Shaping a minibinder for the Campylobacter urease E accessory protein

A methionine on a long loop marks the binding site studied here on the urease E accessory protein of Campylobacter. A phenylalanine lies further along that loop, and a neighbouring helix and strand offer tyrosines, leucines and a glutamate.

The target sequence is: MILLQNKIKHYDLNKECDFLELSWFDTFKKILRTTTLKGLDVAIKMPDNKGLNHNDCLYDEDFLILVKIKPEKVLKIHIENEYNLALISYQVGNMHLNLFYKDHKLLTLEQNSIIRFLEKFNIKYEKCEEILEPKYMLDMPSFIQVDPNFKLIKE

The starting binder, a helical protein of 70 residues, is: MIDKEEFIAELRRKAREIEDPEKKFAFLAGNLGRLAAAESEELAEEVLRSIRRTYREKGIDGVMREIFDQ

Folding the sequences together gives this model.
């Protein structure tokens, strides 16, 4: 078992590569035990909660281990004005859906509930596949530490 | 349990790190929507109504300044 604790900024991409294939929600976990594509047993134990982005390098010895985030089916939502921006963002959050912002578009996972909302209000959107990375996430960390479908428990 | 004042303070701190106004507004609105789902729909609806009213009267600059202390 290899312990992975740091992001490596400078590495030679000509080296042999192995990959950690992760869902986007696993990228936010500080502690995760998993297996690389080539079958290597690894433990991820990050010092902070900034998350793992696509193509982050976590190991650089005889070979590299790179993070590969699985694409997701998403809705890419057009922002026509500031009121609609607020309304859409609020509604996505209120439905317990994760919200991302990339290239002047709002992104959320494809779900019928939000599709019905978008169509009811004539909001332009596209269905597509995207790699969702922590750097595009808008949710507060307290909302994403456990599970992407998590409900905030009122106590 | 979420401490509402601590959450709002952290929300404001993180919003100040966001330079893009469009992204900042989405960040604030989305997280208030999530708070409503978890804590109090009445509170979040009240905040949303205040945002709507302030936007109508004073535009986005008014909302950011008066509602989000930005």
């Amino acid at each position: 078992m290899i312990l992975l604790q740091n992001k490596i900024k400078h590495y030679d991409l000509n080296k042999e590569c192995d990959f950690l294939e992760l869902s986007w929600f696993d990228t936010f976990k500080k502690i995760l035990r998993t297996t690389t594509l080539k079958g290597l047993d690894v433990a991820i134990k990050m010092p902070d909660n900034k998350g793992l982005n696509h193509n982050d390098c976590l190991y650089d010895e005889d070979f590299l281990i790179l993070v590969k985030i699985k694409p997701e089916k998403v809705l890419k939502i057009h922002i026509e004005n500031e009121y609609n921006l607020a309304l859409i963002s609020y509604q996505v959050g209120n439905m317990h859906l994760n919200l991302f912002y990339k290239d002047h578009k709002l992104l959320t996972l494809e779900q019928n509930s939000i599709i019905r909302f978008l169509e009811k209000f004539n909001i332009k959107y596209e269905k597509c596949e995207e790699i969702l990375e922590p750097k595009y996430m808008l949710d507060m960390p307290s909302f994403i530490q456990v599970d992407p479908n998590f409900k905030l428990i009122k106590e | 349990m979420i401490d509402k004042e601590e959450f709002i303070a952290e929300l404001r701190r993180k919003a100040r790190e966001i330079e893009d106004p469009e992204k900042k507004f989405a960040f604030l609105a989305g997280n208030l929507g999530r708070l409503a789902a978890a804590e109090s729909e009445e509170l979040a609806e009240e905040v949303l109504r205040s945002i709507r009213r302030t936007y109508r009267e004073k535009g986005i600059d008014g909302v950011m300044r008066e509602i989000f202390d930005q």

Every structure and every change in binding described here comes from computation, and none has been observed in an experiment. Each variant is built on the incumbent, the best design so far, and compared with it. Residues mentioned with numbers up to 70 belong to the binder, and those with higher numbers to the target.

Does binding weaken with leucine in place of Glu45 and tyrosine in place of Arg52? Both old residues sit on binder helix 3, grazing the target's Tyr90 and Tyr83 respectively. No, predicted binding strengthens, and this variant becomes the incumbent. The binder shifts, and Tyr52 rests against Glu82 and Tyr83, while Leu45 only brushes Leu87 and Tyr90. The ring plausibly offers a broader packing surface, though either swap could contribute.

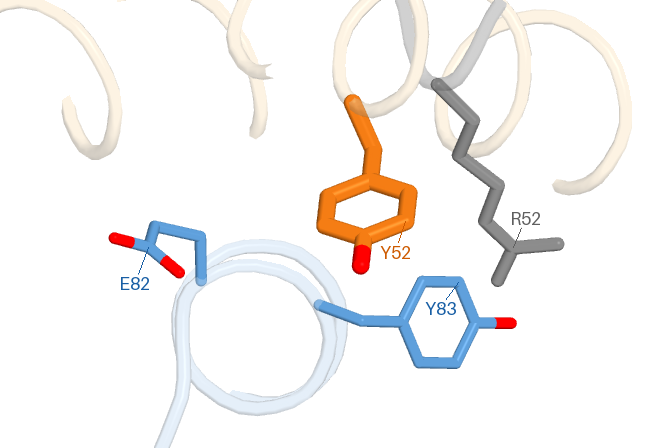
Tyrosine (orange) in place of Arg52 (gray) is shown by the target's Glu82 and Tyr83 (blue), with the old binder laid onto the new pose. The close-ups each come from a single predicted structure, whose polar contacts are dashed; the description keeps to bonds found in a majority of the models.

How would you categorise glutamate in place of Lys23 with tyrosine in place of Ala26: affinity-enhancing, reducing or neutral? On helix 2, Lys23 meets Tyr101 and Leu138 and hydrogen-bonds to the Lys135 backbone, while Ala26 touches Leu85. The prediction is strongly affinity-reducing, and no reliable bound arrangement emerges. Glutamate cannot donate lysine's hydrogen bond, and tyrosine may be too large for alanine's space.

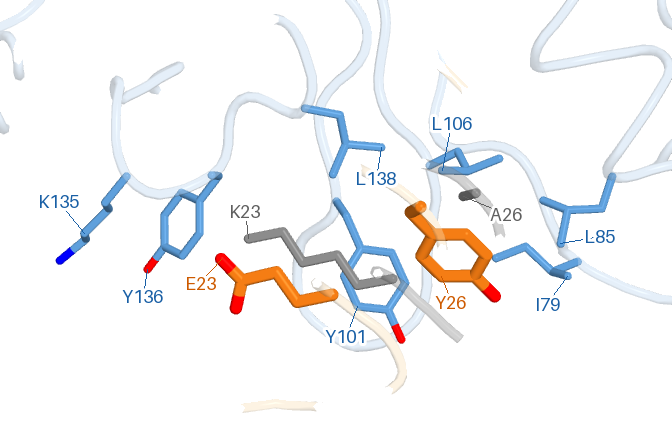
Glutamate in place of Lys23 and tyrosine in place of Ala26 appear with the target's Leu85, Tyr101, Lys135 and Leu138.

Binder Gly30 skims the target's Ser89 and Tyr90, and Glu41 skims Tyr90 and Gln91. Does glutamate in place of Gly30, with aspartate in place of Glu41, sacrifice binding strength? Yes, a great deal of predicted strength is lost, and the binder cannot be placed with confidence. Glycine lets helices approach closely, so a charged side chain there may force them apart.

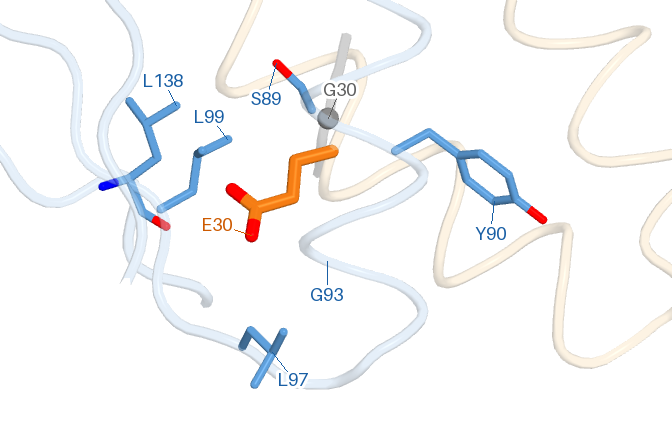
Glutamate in place of Gly30 is drawn with the target's Ser89, Tyr90, Gly93 and Leu138.

Do serine in place of Arg49 and arginine in place of Tyr52 weaken binding? Arg49 has no lasting contact, whereas Tyr52 lies against Glu82 and Tyr83. Yes, in the prediction they do. In a shifted pose, Arg52 keeps Tyr83 but loses Glu82, and Ser49 engages nothing, which suggests that the missing ring matters.

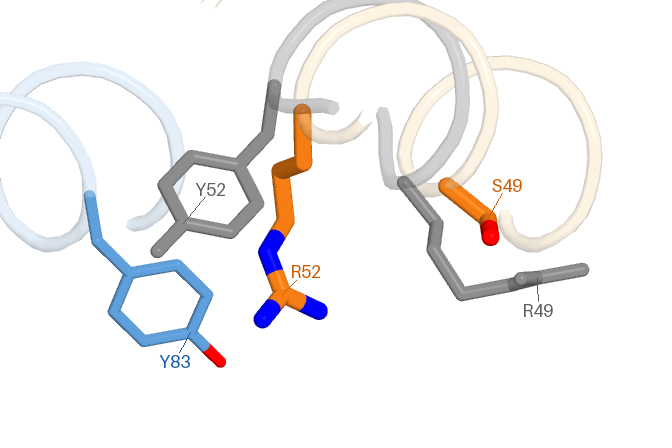
Serine in place of Arg49 and arginine in place of Tyr52 appear with the target's Tyr83, the old binder overlaid on the new pose.

Is arginine in place of Lys14, with phenylalanine in place of Tyr52, affinity-enhancing, reducing or neutral? Lys14, on helix 1, touches Met140 and Pro141 in the target loop, and Tyr52 touches Glu82 and Tyr83. It is predicted to be about neutral, so the incumbent stays. Arg14 keeps only Pro141, while Phe52 keeps both of tyrosine's partners. The hydroxyl at 52 therefore looks dispensable.

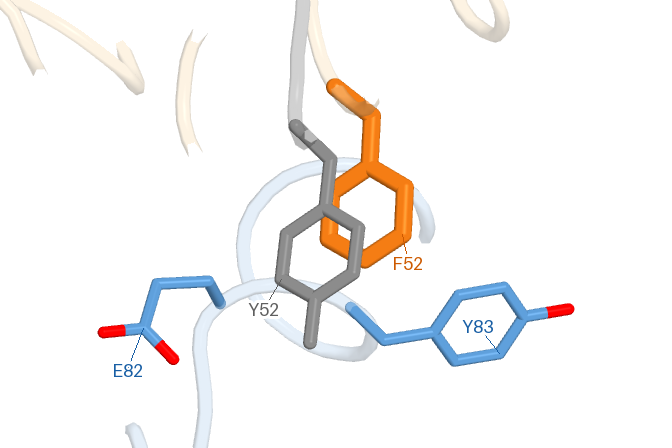
Phenylalanine in place of Tyr52 is shown beside the target's Glu82 and Tyr83.

Is strength sacrificed with valine in place of Lys14, which meets Met140 and Pro141, and leucine in place of Ala26, which meets Leu85? Yes, computed strength falls sharply. Val14 hardly reaches Pro141. Leu26 touches Ile79, Leu85, Tyr101 and Leu138, but the binder moves, losing hydrogen bonds from Asp20 to Tyr101 and from Asn31 to the Met140 backbone. The leucine may act as a wedge, gaining contacts at its neighbours' expense.

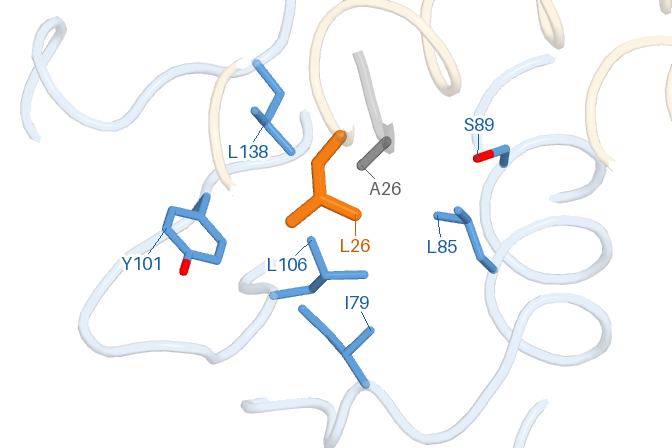
Leucine in place of Ala26 appears among the target's Ile79, Leu85, Tyr101 and Leu138.

Does valine in place of Leu35, with arginine in place of Glu41, weaken binding? Leu35, on helix 2, only brushes Phe143, as Glu41 does Tyr90 and Gln91. No, predicted binding looks unaffected, and neither swap is kept. Val35 finds Val146 and Phe150 as the binder shifts, and Arg41 has no stable partner. Packing lost from Phe25, Ala26 and Ala29 to the target helix may offset the gains.

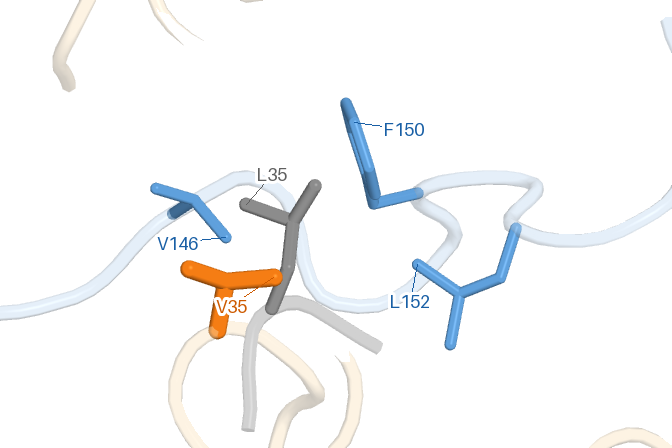
Valine in place of Leu35 is drawn with the target's Val146, Phe150 and Leu152, the old binder overlaid on the new pose.

Which category fits lysine in place of Glu5 and lysine in place of Ala37: enhancing, reducing or neutral? Glu5, on helix 1, makes no regular contact, and Ala37, on helix 2, rests on Tyr90. The pair is predicted to enhance affinity, and both swaps pass into the incumbent. Lys37 spans Tyr90 and Asn94, and the binder's Arg34 and Glu41 also settle against Tyr90. Lysine's long hydrocarbon stem probably suits that ring. Lys5 has no steady partner, but an effect of its charge cannot be excluded.

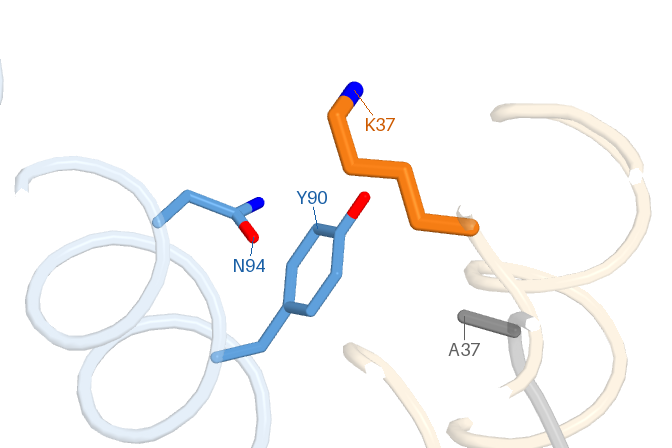
Lysine in place of Ala37 is shown with the target's Tyr90 and Asn94.

Do leucine in place of Ile2 and leucine in place of Phe27 sacrifice strength? Ile2, near the chain's start, currently has no stable contact, while Phe27 on helix 2 lies against Leu138 and Met140. No, modelled strength is preserved, and the incumbent stands. Leu2 reaches Phe143, and Leu27 touches Leu138 and Asp139, so an aromatic ring seems optional at 27.

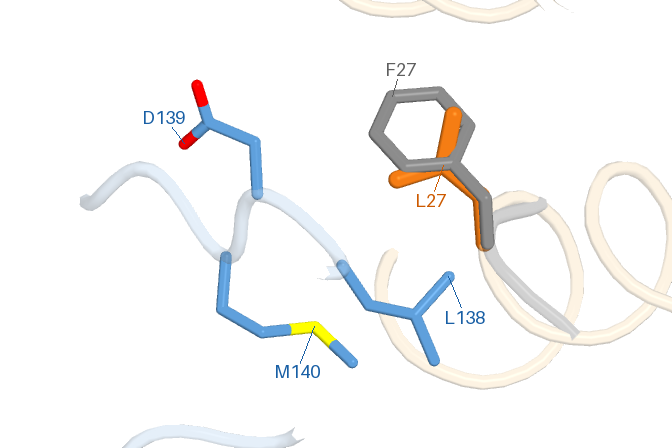
Leucine in place of Phe27 appears by the target's Leu138, Asp139 and Met140.

Neither binder Met1 nor Ala38, late in helix 2, consistently touches the target. Does arginine in place of Met1, with tryptophan in place of Ala38, weaken binding? Yes, it is predicted to. Arg1 remains free, and Trp38 reaches Tyr90, but the pose changes and Arg34 leaves that tyrosine. The bulky ring may disturb more packing than it adds.

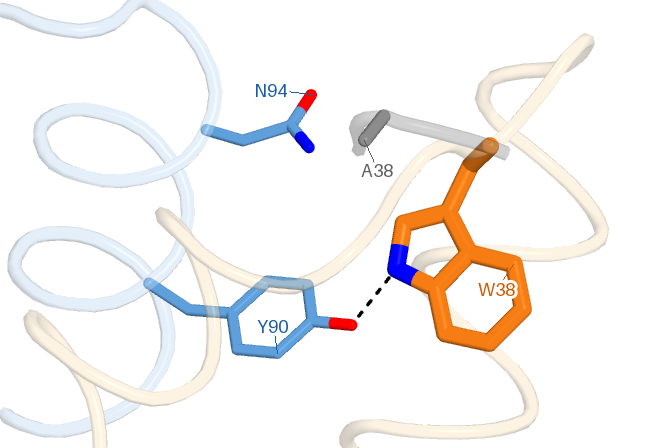
Tryptophan in place of Ala38 is drawn with the target's Tyr90 and Asn94, the old binder overlaid on the new pose.

Would you class phenylalanine in place of Leu11, with glutamine in place of Arg56, as enhancing, reducing or neutral? Leu11 on helix 1 touches Met140, and Arg56 on helix 3 forms a salt bridge with Glu82. Computed affinity is greatly reduced. Phe11 still meets Met140, but Gln56 loses Glu82, and Lys23 loses its bond to the Lys135 backbone. The missing charge pair, crowding by the ring, or both could be responsible.

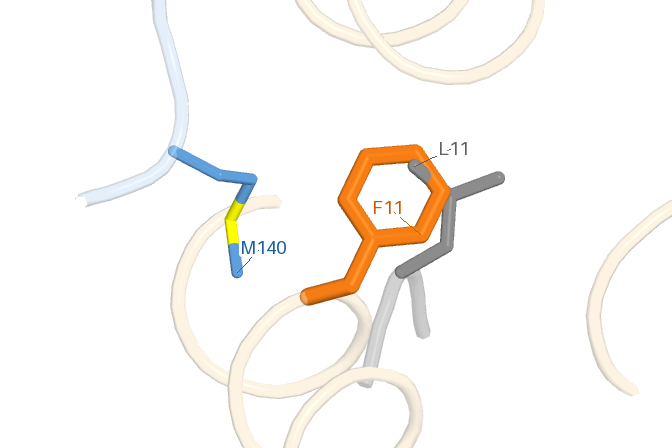
Phenylalanine in place of Leu11 is shown beside the target's Met140.

Does serine in place of Asp20, with glutamine in place of Ala26, cost binding strength? Asp20 lies in a binder loop against Tyr101, and Ala26 nestles by Leu85 and Leu138. Yes, the predicted cost is large, with no dependable pose to inspect. Aromatic, aliphatic and polar replacements for Ala26 have all fared badly, pointing to a size limit, although each came with another swap.

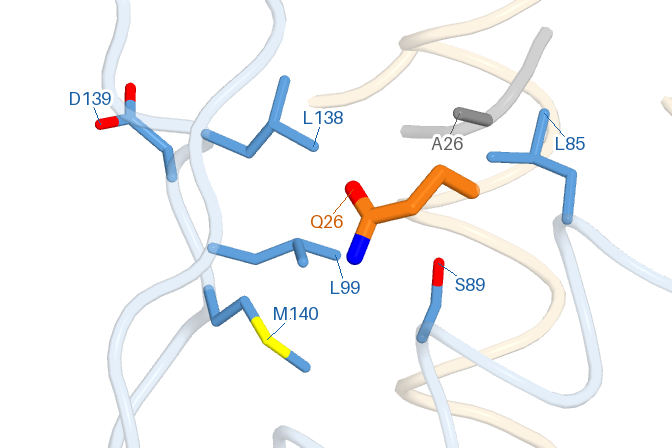
Glutamine in place of Ala26 appears with the target's Leu85, Ser89, Leu99 and Leu138.

Is binding weakened by glutamine in place of Asn31, which touches Met140 from helix 2, and lysine in place of Ala38, which lacks a steady partner? Yes, severely, according to the prediction. Gln31 still meets Met140, and Lys38 grazes Phe143, Ile144 and Gln145. The binder shifts and even gains packing on Val146 and Phe150, so the contacts do not explain the loss.

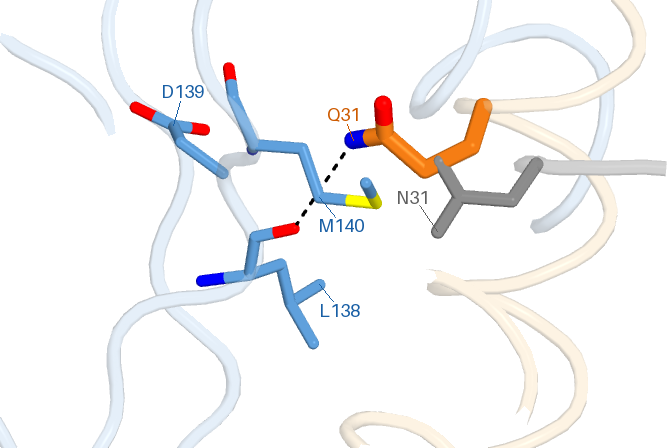
Glutamine in place of Asn31 is drawn by the target's Leu138, Asp139 and Met140.

Is valine in place of Leu11, with leucine in place of Phe27, enhancing, reducing or neutral? Both old residues touch Met140, and Phe27 also touches Leu138. It is affinity-enhancing in the prediction, and this variant becomes the incumbent. Val11 has no lasting contact, and Leu27 meets Leu138 and Asp139. In the shifted pose, Ile2 forms a backbone-to-backbone hydrogen bond with Ile144, Phe7 reaches Pro141, and Lys14 reaches Asp139. Smaller side chains may let the target loop settle differently. Leu27 appeared earlier in a neutral pair, so the gain may need Val11 or the combination.

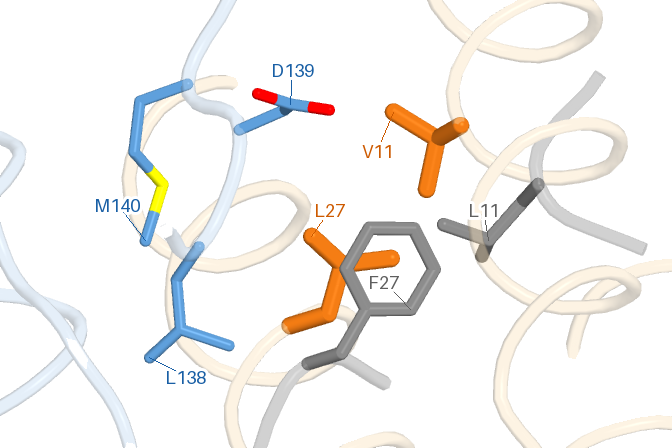
Valine in place of Leu11 and leucine in place of Phe27 appear with the target's Leu138, Asp139 and Met140.

Do tyrosine in place of Phe7 and glycine in place of Ala38 sacrifice strength? Phe7 on helix 1 lies against Pro141 and Phe143, and Ala38 now touches Phe143 too. Yes, predicted strength drops. Tyr7 keeps both partners, but Gly38 loses its contact, and the bond from Ile2 to Ile144 disappears. The hydroxyl may suit this nonpolar patch poorly, and glycine may loosen the helix.

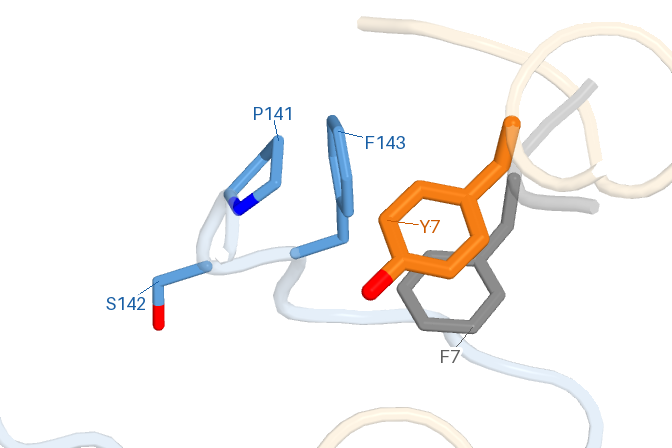
Tyrosine in place of Phe7 is shown with the target's Pro141, Ser142 and Phe143.

Does leucine in place of Ile2, with lysine in place of Leu45, weaken binding? Ile2 now rests on Phe143 besides bonding to Ile144, while Leu45 just grazes Tyr83. Yes, modelled binding is far weaker. Leu2 lets go of the loop, Lys45 meets Phe121, and Lys37 leaves Tyr90 as the binder moves. Leu2 was tolerated earlier, so either Lys45 is responsible or position 2 matters more once it engages the loop.

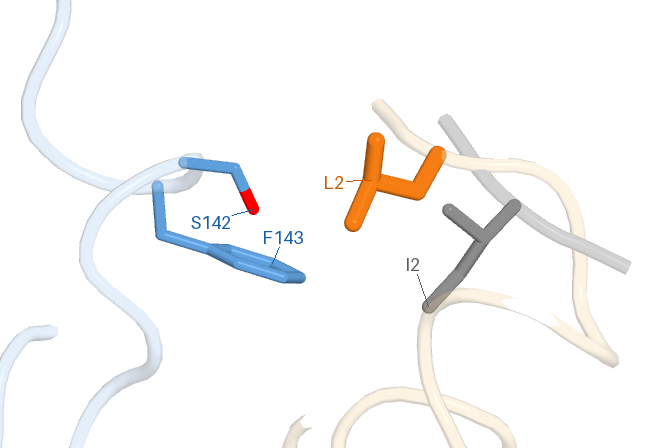
Leucine in place of Ile2 is drawn with the target's Ser142 and Phe143.

How would you categorise methionine in place of Tyr52 with phenylalanine in place of Tyr55? Both helix 3 tyrosines touch Glu82, and Tyr52 also touches Tyr83. The pair is predicted to be strongly affinity-reducing. The new residues keep those partners, and Met52 adds Ala86, yet the binder shifts and loses the contacts from Ile2 to Ile144 and from Phe7 to Pro141. The tyrosines may help set the whole binder's angle, though their roles cannot be separated here.

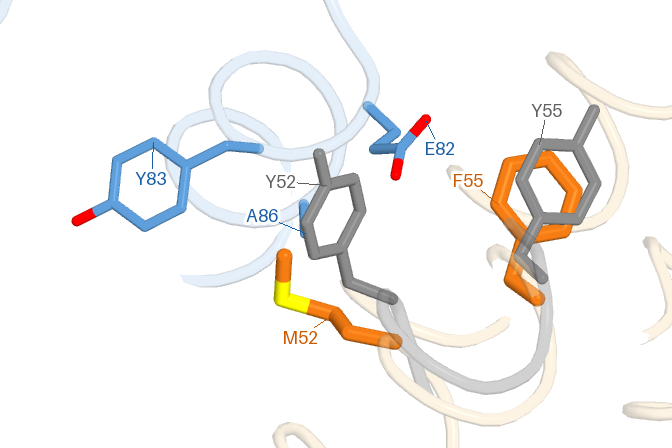
Methionine in place of Tyr52 and phenylalanine in place of Tyr55 appear by the target's Glu82, Tyr83 and Ala86.

Is strength sacrificed with serine in place of Ala44, which rests on Tyr90, and arginine in place of Tyr52, which covers Glu82 and Tyr83? Yes, expected strength declines. Ser44 hydrogen-bonds to Asn94 and, through its backbone, to Tyr90. Arg52 meets Tyr83 and Phe121 but leaves Glu82, and the shifted binder loses its bond to Ile144. This again fits a preference for a ring at 52.

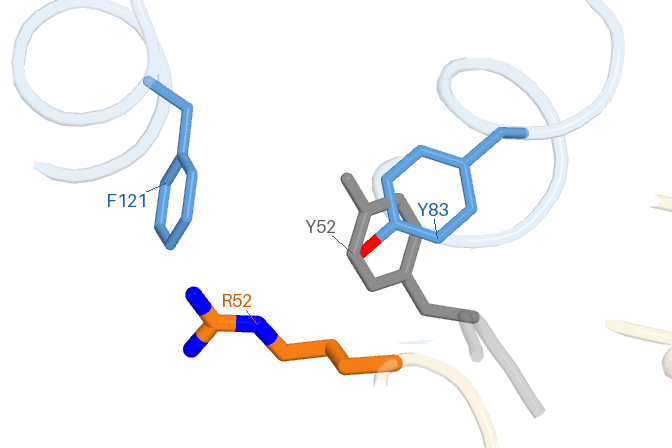
Arginine in place of Tyr52 is shown with the target's Tyr83 and Phe121, the old binder overlaid on the new pose.

Do arginine in place of Glu22 and alanine in place of Leu35 weaken binding? Glu22, early in helix 2, touches Ile79 and Leu85 and hydrogen-bonds to Tyr101 and His104, while Leu35 now meets Phe143, Phe150 and Leu152. Yes, predicted binding is much weaker. Arg22 keeps Ile79 and forms a salt bridge with Glu82 but loses the hydrogen bonds, and Ala35 loses its hydrophobic partners. The new charge pair apparently cannot repay those losses.

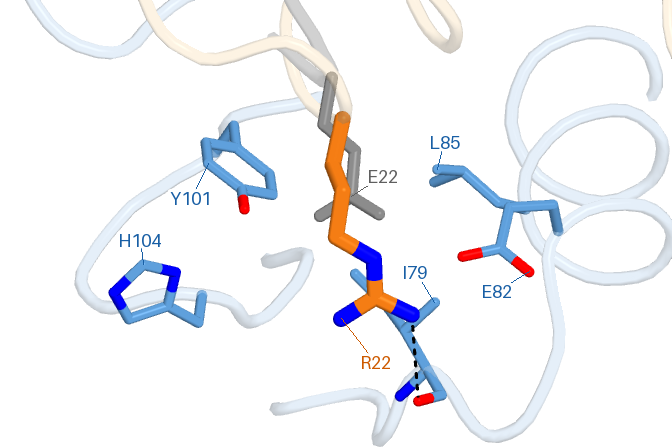
Arginine in place of Glu22 is drawn among the target's Ile79, Glu82, Leu85, Tyr101 and His104.

The best design overall carries Lys5, Val11, Leu27, Lys37, Leu45 and Tyr52. It is predicted to bind far better than the starting binder, and its interface is modelled with confidence.

Its sequence is: MIDKKEFIAEVRRKAREIEDPEKKFALLAGNLGRLAKAESEELALEVLRSIYRTYREKGIDGVMREIFDQ

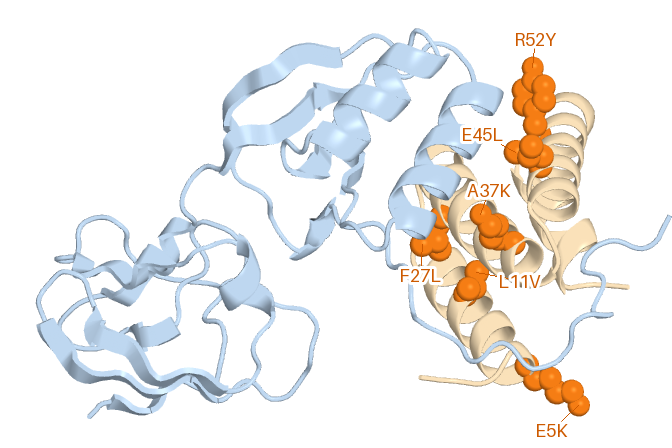
The final complex shows the target in pale blue and the binder in pale orange, with side chains that differ from the start as orange spheres.

The predictions favor a binder whose helix 2 lies close against the target, with glutamate at 22 to bond with Tyr101 and His104, lysine at 23 for the Lys135 backbone, and very small residues at 26 and 30. Along the target helix, they favor a long side chain such as lysine at 37 over Tyr90, an aromatic ring at 52 against Glu82 and Tyr83, and Tyr55 and Arg56 beside Glu82. The target loop appears best served by hydrophobic Ile2, Phe7 and Leu35 around Phe143, modest aliphatic residues at 11 and 27, asparagine at 31 and alanine at 38.

Because the swaps came in pairs, each of these preferences is an inference. Taken together, the predictions argue against adding bulk at 11, 26, 30 or 38, reversing the charges at 22 and 23, removing the charge at 56, or gaining a local contact at the expense of the fit elsewhere.